# An antibody Fv against a Cro/CI family transcriptional regulator

The binder covers a helical surface on a Cro/CI family transcriptional regulator from Pseudomonadota. A short loop of glycine and threonine residues lies at the centre of this site, flanked by helices rich in arginine and glutamate. All structures and binding effects described here are computed predictions, not experimental findings.

Target sequence: MEELKHFLNSLSLKEQRDFAERCGTTLGYLRKSISKKSILGAEICVAIERESKGEVTRKHLVPHWEFRWPELIE

Starting design: VH: QVQLVQSGAEVKKPGSSVKVSCKASGYNFDDGLNSWVRQAPGQGLEWIGGIELDDDYTNYNAKFQGRVTITVDKSTTTAYMELSSLRSEDTAVYFCARKDFLGGMLYIDVWGQGTTVTVSS VL: DIQMTQSPSSLSASVGDRVTITCKASQSIYNQLAWYQQKPGKAPKFLIYADSNRASGVPDRFSGSGSGTDFTLTISSLQPEDFATYFCQQNLIRPLTFGQGTKLEIK

The two are predicted to dock like this:
């Protein structure tokens, strides 16, 4: 979640809104989730990883990602 | 118990404007998402635009090129869609809708009953 | 803009039939697809989201599948209340766009 926060803060407000739209959500939802340390749904985590070009990964977003994506264990 | 109740049918002349109201109840309007979709007779559905209520951020389909304005009155939990410079092609049923989060993604999940707008000379 | 093309435009079926409606996107939309049911004179009803998830209260005879550009809605055993027009909607990129609809009629 801190990685998502830093990624968003590196963008202009317009770019932040465009990013949230490409993820299928709103900037307000992302900011609330960061503040409350909410666990994001699997689909939005995949979208964030895709749209950030891997700068924010599913492993960054979900503390116990191994249960959700066991295929990512090395 | 989420409800969207729209204003009544309108008959308009070409070149005029119409403003459709949409009264919301049964959810927290102040941080919700309002969207508008129309359906011409015998046609499919066409997205017009929407507004994010937490900061009044609006977004419109470019097809409506400066003719549409979506506004809200949070004190009455009412959204409005105004379409100007009406033409006969604007004859349609106009729906207001709510978008809500499912798994962090937004979907239109509740629709108003629709408002018929007829544009004729 | 992402174009959504449904197939067929209409079909006739009997109660109890298995029905499949297809929807094709002009570019990948991943799983960002919703389905709506609309009866004459009524607003659309939310049916399926994220390609394959049923909305609250939707019977399990409705299922969605597909990904990328090709999607299907299946009704496993058609009921009298299922005769309606069905629309797909891409949920990825503004403007949000709908398929032209598939009218399902009683045979």
């Amino acid at each position: 979640m801190e990685e998502l926060k830093h990624f968003l803060n590196s963008l202009s407000l317009k770019e932040q809104r465009d990013f949230a739209e490409r993820c299928g959500t709103t900037l307000g939802y992302l900011r609330k989730s960061i503040s409350k340390k909410s666990i994001l749904g699997a689909e939005i985590c995949v979208a964030i990883e895709r749209e950030s070009k891997g700068e924010v990964t599913r492993k960054h977003l979900v503390p116990h990602w191994e249960f959700r994506w066991p295929e990512l264990i090395e | 118990q989420v409800q969207l109740v729209q204003s009544g049918a309108e008959v308009k002349k070409p070149g005029s404007s119409v403003k459709v109201s949409c009264k919301a109840s049964g959810y927290n309007f102040d941080d919700g998402l309002n969207s508008w979709v129309r359906q011409a007779p015998g046609q499919g559905l066409e997205w017009i635009g929407g507004i994010e209520l937490d900061d009044d951020y609006t977004n419109y389909n470019a097809k409506f090129q400066g003719r549409v304005t979506i506004t809200v009155d949070k004190s009455t939990t009412t959204a409005y869609m105004e379409l100007s410079s009406l033409r006969s092609e604007d004859t349609a049923v106009y729906f207001c809708a709510r978008k809500d989060f499912l798994g962090g993604m937004l979907y239109i999940d509740v629709w108003g009953q629709g408002t018929t707008v007829t544009v004729s000379s | 803009d992402i174009q959504m093309t449904q197939s067929p435009s209409s079909l006739s079926a009997s109660v109890g039939d298995r029905v499949t409606i297809t929807c094709k996107a002009s570019q990948s939309i991943y799983n960002q697809l919703a389905w709506y049911q609309q009866k004459p004179g009524k607003a659309p009803k939310f049916l399926i989201y994220a390609d394959s998830n049923r909305a609250s209260g939707v019977p399990d005879r409705f299922s969605g599948s597909g990904s990328g550009t090709d999607f299907t809605l299946t009704i496993s055993s058609l009921q009298p209340e299922d005769f309606a027009t069905y629309f797909c909607q891409q949920n990825l990129i503004r403007p949000l766009t709908f398929g032209q609809g598939t009218k399902l009629e009683i045979k």

Numbering runs sequentially along each chain, and binder residues are marked VH or VL. Each variant is made from and compared with the template, the best design so far.

## VH CDR1 and CDR2

The first variant combines VH Leu33Lys and VH Asp55Tyr. The leucine grazes target Thr26, and the aspartate forms a salt bridge with target Arg17. Engineered into the template, the pair loosens predicted binding. No reliable bound structure emerges. Losing the salt bridge is a plausible cause, but neither substitution is tested alone.

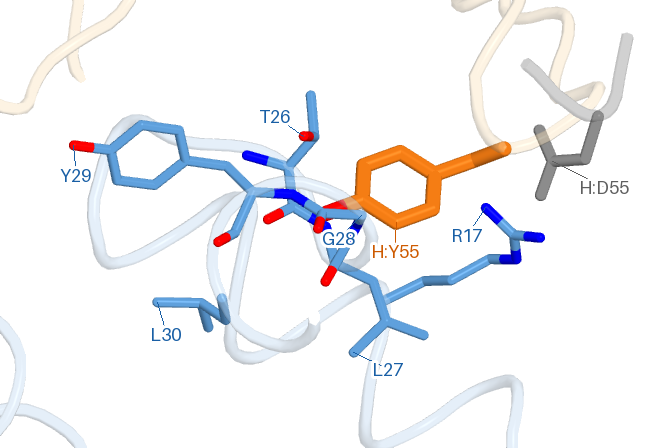
VH Asp55Tyr overlaid on the template's pose near target Arg17 and Thr26, with the old side chain gray, the new one orange and target residues blue. In every panel, a dashed line is a polar contact in that particular model; only those that persist from model to model count as bonds in the text.

## VH CDR3 and the central loop

VH Asn28Thr changes a CDR1 residue with no steady target contact, while VH Met105Gly removes a CDR3 side chain that rests against target Cys23, Gly24, Glu43 and Ile44. With both, the modelled binder appears to bind less tightly. Its placement is uncertain, and the missing methionine packing is the likelier explanation.

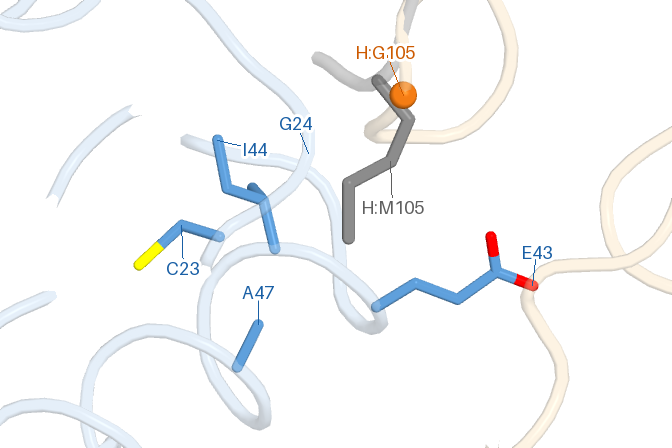
VH Met105Gly overlaid on the template's pose beside target Cys23, Gly24, Glu43 and Ile44.

VH Met105Asn replaces the same methionine on its own. This variant is expected to bind less avidly than the template. Its contacts cannot be assigned, but the result suggests that a short polar amide is a poor substitute for a long nonpolar chain reaching between the target's loop and helix.

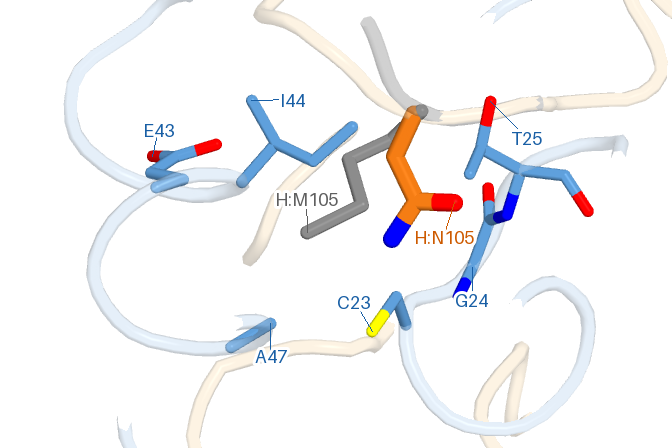
VH Met105Asn overlaid on the template's pose near target Cys23, Gly24, Glu43 and Ile44.

VH Leu106Gln alters the next residue, which leans on target Thr25 and makes a backbone-to-backbone hydrogen bond with target Gly24. The substitution seems to hurt predicted binding. The complex is not confidently modelled. Glutamine could in principle keep the backbone bond, so its long polar side chain may be the difficulty.

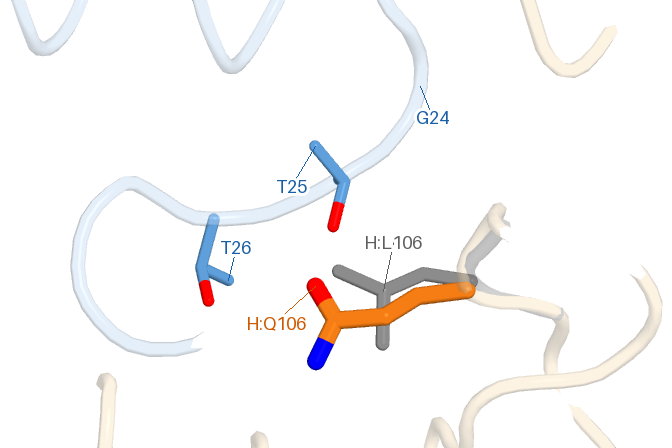
VH Leu106Gln overlaid on the template's pose beside target Gly24, Thr25 and Thr26.

VH Gly104Ile adds a branched side chain where the backbone hydrogen-bonds to target Thr25. With it, the binder likely ranks below the template in predicted affinity. No dependable pose results. Isoleucine may crowd the interface or resist a loop shape that glycine allows.

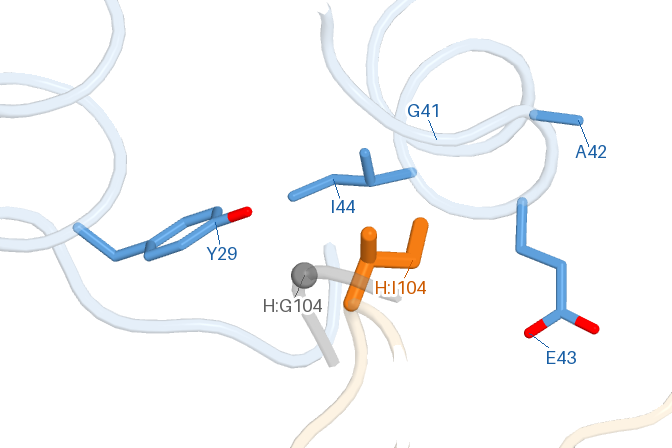
VH Gly104Ile with target Tyr29, Glu43 and Ile44.

## VL CDR1, VH CDR2 and the flanking helices

VL Tyr30Trp enlarges a CDR1 ring that lies against target Arg50. Introduced into the template, it loosens computed binding. The new ring cannot be placed with confidence. Aromatic rings often pair well with arginine, but the larger indole may not fit here.

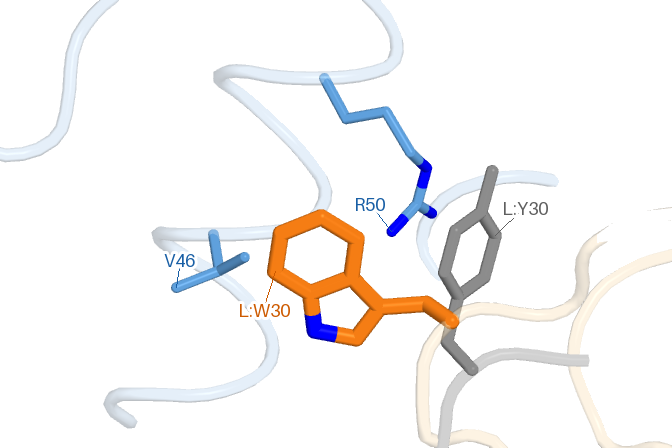
VL Tyr30Trp with target Val46 and Arg50.

VH Tyr57Trp makes the same exchange in CDR2, where the tyrosine rests on target Arg17. With this substitution, the binder is predicted to hold the target less tightly. The bound geometry is again unresolved. Tyrosine's size or hydroxyl may matter as well as its aromatic character.

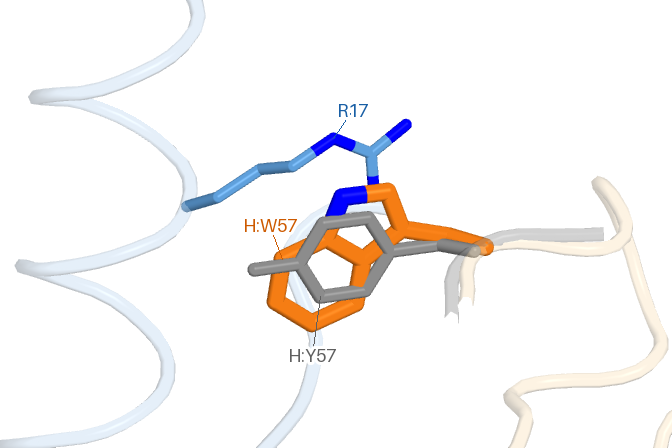
VH Tyr57Trp beside target Arg17.

VH Asp54Ala removes a CDR2 carboxylate that only brushes target Gly28. The variant is expected to bind less avidly than the template. It yields no reliable complex, and so faint an original contact does not explain the loss. The starting design remains the template.

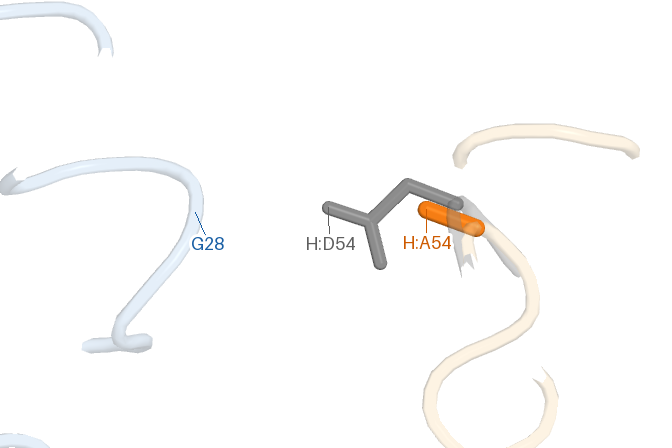
VH Asp54Ala beside target Gly28.

## VL CDR3 and neighbouring loops

VL Leu92Tyr replaces a residue in glancing contact with target Glu21, Arg22 and Arg50. The substitution seems to help predicted binding greatly, and the variant becomes the template. The tyrosine packs against target Arg22 and Glu51 and hydrogen-bonds to that glutamate, while VL Gln32 gains a hydrogen bond to target Arg50. A ring tipped with a hydroxyl probably suits this charged patch by offering reach, packing surface and a polar partner together.

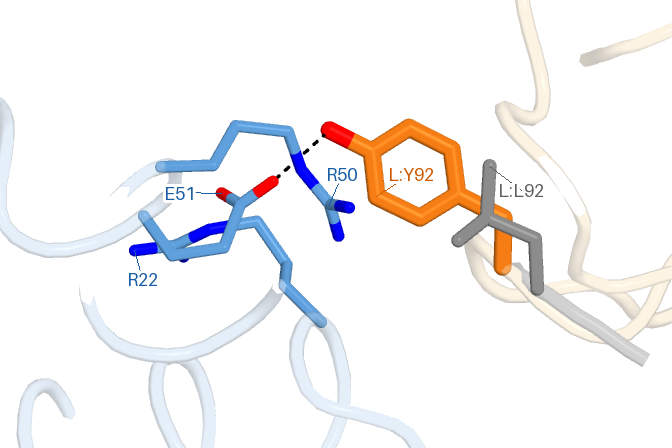
VL Leu92Tyr with target Arg22, Arg50 and Glu51.

VH Leu106Ser is paired with VL Arg94Asn. The leucine contacts target Gly24 and Thr25. The arginine forms salt bridges with target Asp18 and Glu21, and also meets the latter through packing and a backbone hydrogen bond. With both substitutions, the binder likely ranks alongside the template in predicted affinity, and neither is kept.

The serine retains the backbone bond to target Gly24 and adds a side-chain hydrogen bond to that residue's backbone. The asparagine gives up the salt bridges but keeps the other contacts and adds a hydrogen bond to target Glu21. New polar contacts may offset the losses, though the individual effects cannot be separated.

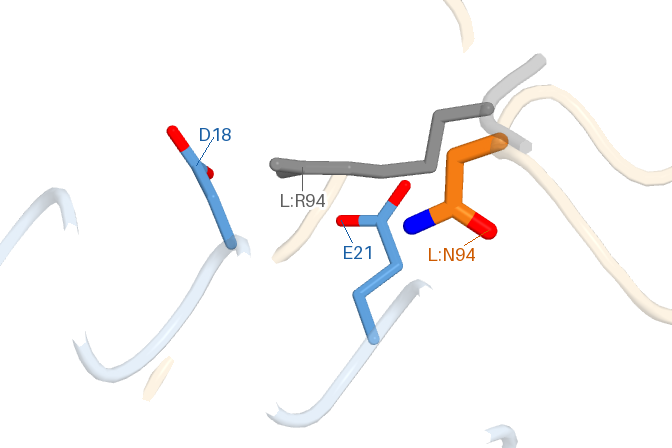
VL Arg94Asn with target Asp18 and Glu21.

VL Tyr30Gln and VL Tyr92Asp together remove the ring on target Arg50 and the ring on target Arg22 and Glu51. Engineered into the template, they loosen predicted binding sharply. No trustworthy pose remains. Lost aromatic packing and a new negative charge near target Glu51 could both contribute.

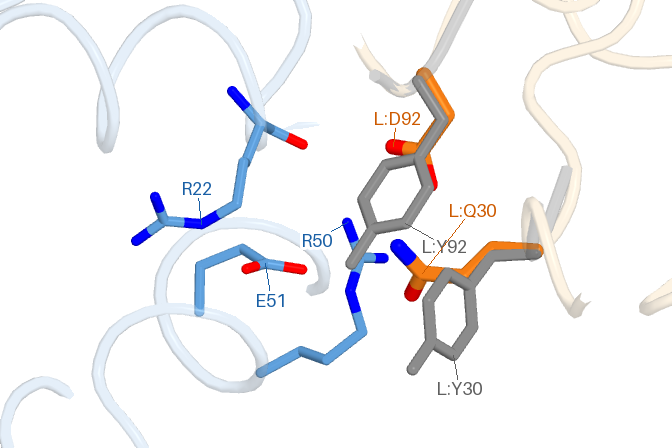
VL Tyr92Asp and VL Tyr30Gln overlaid on the template's pose near target Arg22, Arg50 and Glu51.

## The VH aromatics and residues behind the contact surface

VH Phe101Thr shrinks a CDR3 side chain that sits against target Tyr29. With it, the modelled binder appears to bind just as tightly, and the template keeps phenylalanine. Threonine still packs against target Tyr29, although VH Gly104 loses its backbone hydrogen bond to target Thr25. In this background, the packing apparently does not require a ring.

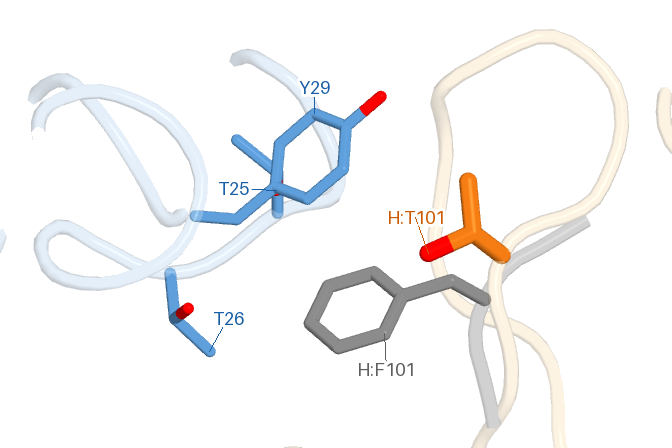
VH Phe101Thr with target Thr25, Thr26 and Tyr29.

VH Asn34Ile changes a CDR1 residue that has no persistent contact with the target. The variant is expected to bind more avidly than the template and takes its place. Isoleucine makes no steady contact either, but VH Leu33 now packs against target Thr26 and VH Lys99 forms a salt bridge with target Glu21.

There are costs: VH Glu52 sits close to the like-charged target Glu21, VH Met105 leaves target Ile44, and the backbone hydrogen bonds of VH Gly104 to target Thr25 and VL Arg94 to target Glu21 disappear. The net benefit is probably indirect, arising from how the surrounding loops settle.

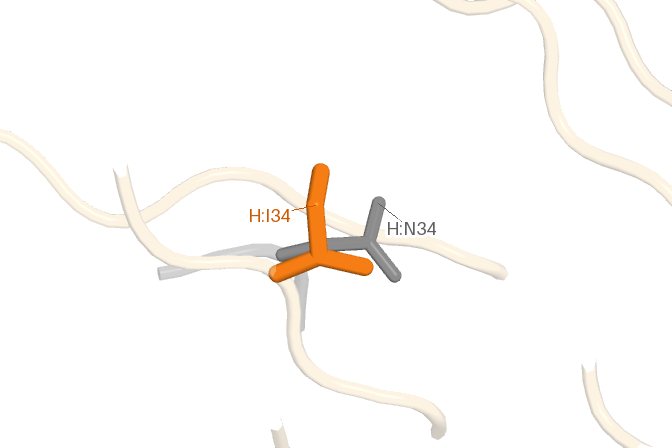
VH Asn34Ile, with no target residue close enough to be drawn.

VH Tyr57Lys replaces the ring on target Arg17 with a flexible, positively charged chain. The substitution seems to hurt predicted binding severely. The binder cannot be reliably positioned. Lysine likely sacrifices the packing while repelling the arginine, and together with the tryptophan result this points to a specific fit for tyrosine.

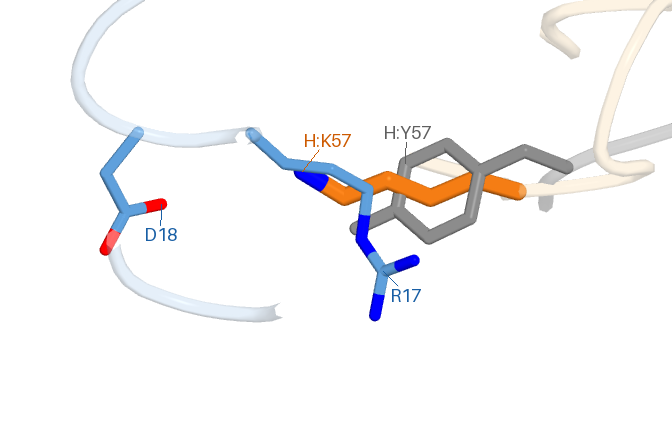
VH Tyr57Lys with target Arg17 and Asp18.

VH Phe101Leu puts an aliphatic side chain in place of the ring against target Tyr29. With it, the binder likely ranks below the template in computed affinity. Leucine only skims that tyrosine. The salt bridge from VH Lys99 to target Glu21 is lost, as is the close approach of VH Glu52 to the same residue. Weaker packing and the missing bridge may outweigh any relief from repulsion.

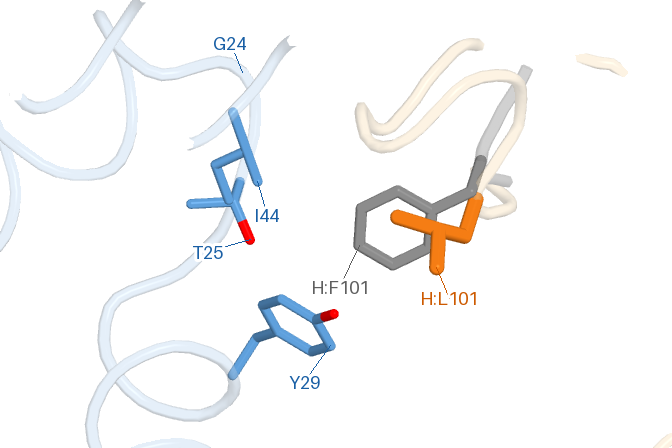
VH Phe101Leu with target Gly24, Thr25, Tyr29 and Ile44.

VH Phe101His offers target Tyr29 a smaller, polar ring instead. Built into the template, it loosens predicted binding. Histidine keeps the packing and hydrogen-bonds to target Thr25, and VL Arg94 regains its backbone bond to target Glu21. However, VH Leu33 leaves target Thr26, and both VH Lys99 and VH Glu52 disengage from target Glu21.

Leucine and histidine thus share the loss of the VH Lys99 bridge, whereas threonine is tolerated in a template that lacks it. This position may therefore matter through its influence on nearby contacts.

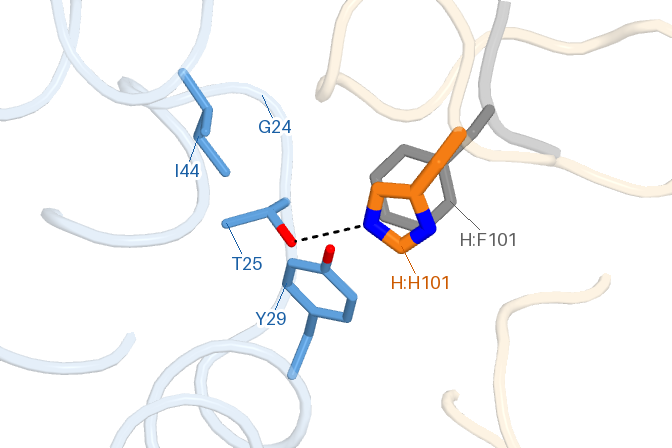
VH Phe101His with target Gly24, Thr25, Tyr29 and Ile44.

## VL CDR2 and the CDR3 loops

VH Leu102Ile in CDR3 accompanies VL Asp51Ala in CDR2. Neither original residue steadily touches the target. With the pair, the modelled binder appears to bind more tightly, and both substitutions enter the template. The new residues also make no steady contact, so the interface does not explain the gain, and neither can be credited alone.

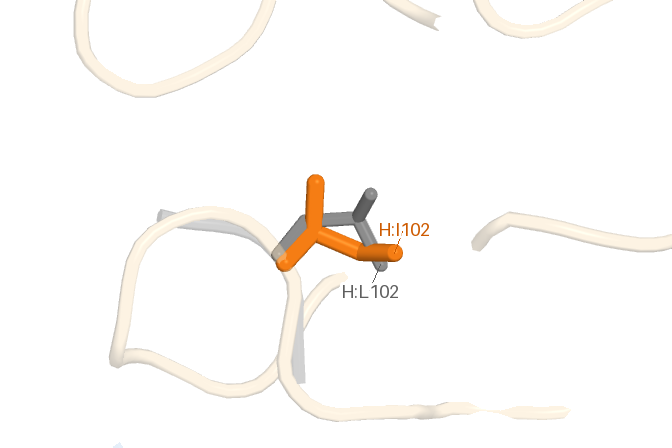
VH Leu102Ile, with no target residue near enough to be shown.

VL Tyr92Asp, now on its own, replaces the tyrosine that packs against target Arg22 and Glu51 and hydrogen-bonds to the latter. The variant is expected to bind far less avidly than the template and is not kept. No convincing complex emerges. Aspartate is probably too short to reproduce the packing and may repel target Glu51.

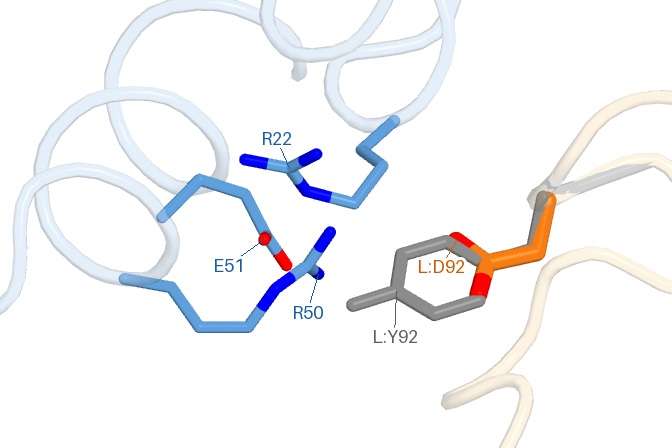
VL Tyr92Asp overlaid on the template's pose near target Arg22, Arg50 and Glu51.

## The whole interface

The best design carries VH Asn34Ile, VH Leu102Ile, VL Asp51Ala and VL Leu92Tyr. It ranks far above the starting design in predicted binding, and its interface is modelled with confidence.

Final design: VH: QVQLVQSGAEVKKPGSSVKVSCKASGYNFDDGLISWVRQAPGQGLEWIGGIELDDDYTNYNAKFQGRVTITVDKSTTTAYMELSSLRSEDTAVYFCARKDFIGGMLYIDVWGQGTTVTVSS VL: DIQMTQSPSSLSASVGDRVTITCKASQSIYNQLAWYQQKPGKAPKFLIYAASNRASGVPDRFSGSGSGTDFTLTISSLQPEDFATYFCQQNYIRPLTFGQGTKLEIK

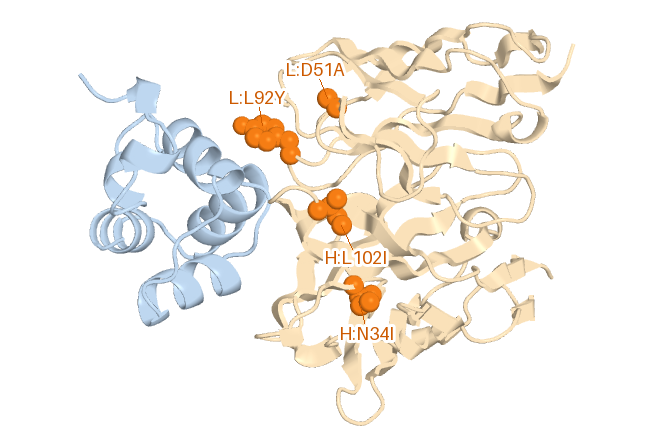
The final complex, with the target pale blue, the binder pale orange and the side chains that differ from the start as orange spheres.

The predictions favor tyrosines against this target's arginines: VL Tyr92 at target Arg22 and Glu51, VL Tyr30 at target Arg50, and VH Tyr57 at target Arg17. Complementary charges surround them, with VH Glu52 and VH Asp55 meeting target Arg17, VH Lys99 meeting target Glu21, and VL Arg94 meeting target Asp18 and Glu21, although that arginine may be replaceable.

Over the central loop, they favor glycine at VH 104, a long nonpolar side chain at VH 105, and a backbone hydrogen bond from VH 106 to target Gly24, which both leucine and serine can make. Phenylalanine is the best-supported choice at VH 101. Away from direct contact, they favor VH Ile34 and the pairing of VH Ile102 with VL Ala51.

They argue most strongly against aspartate at VL 92 and lysine at VH 57, each of which would face a like charge on the target. They also disfavor tryptophan at VL 30 or VH 57, glutamine at VH 106, alanine at VH 54 and asparagine at VH 105.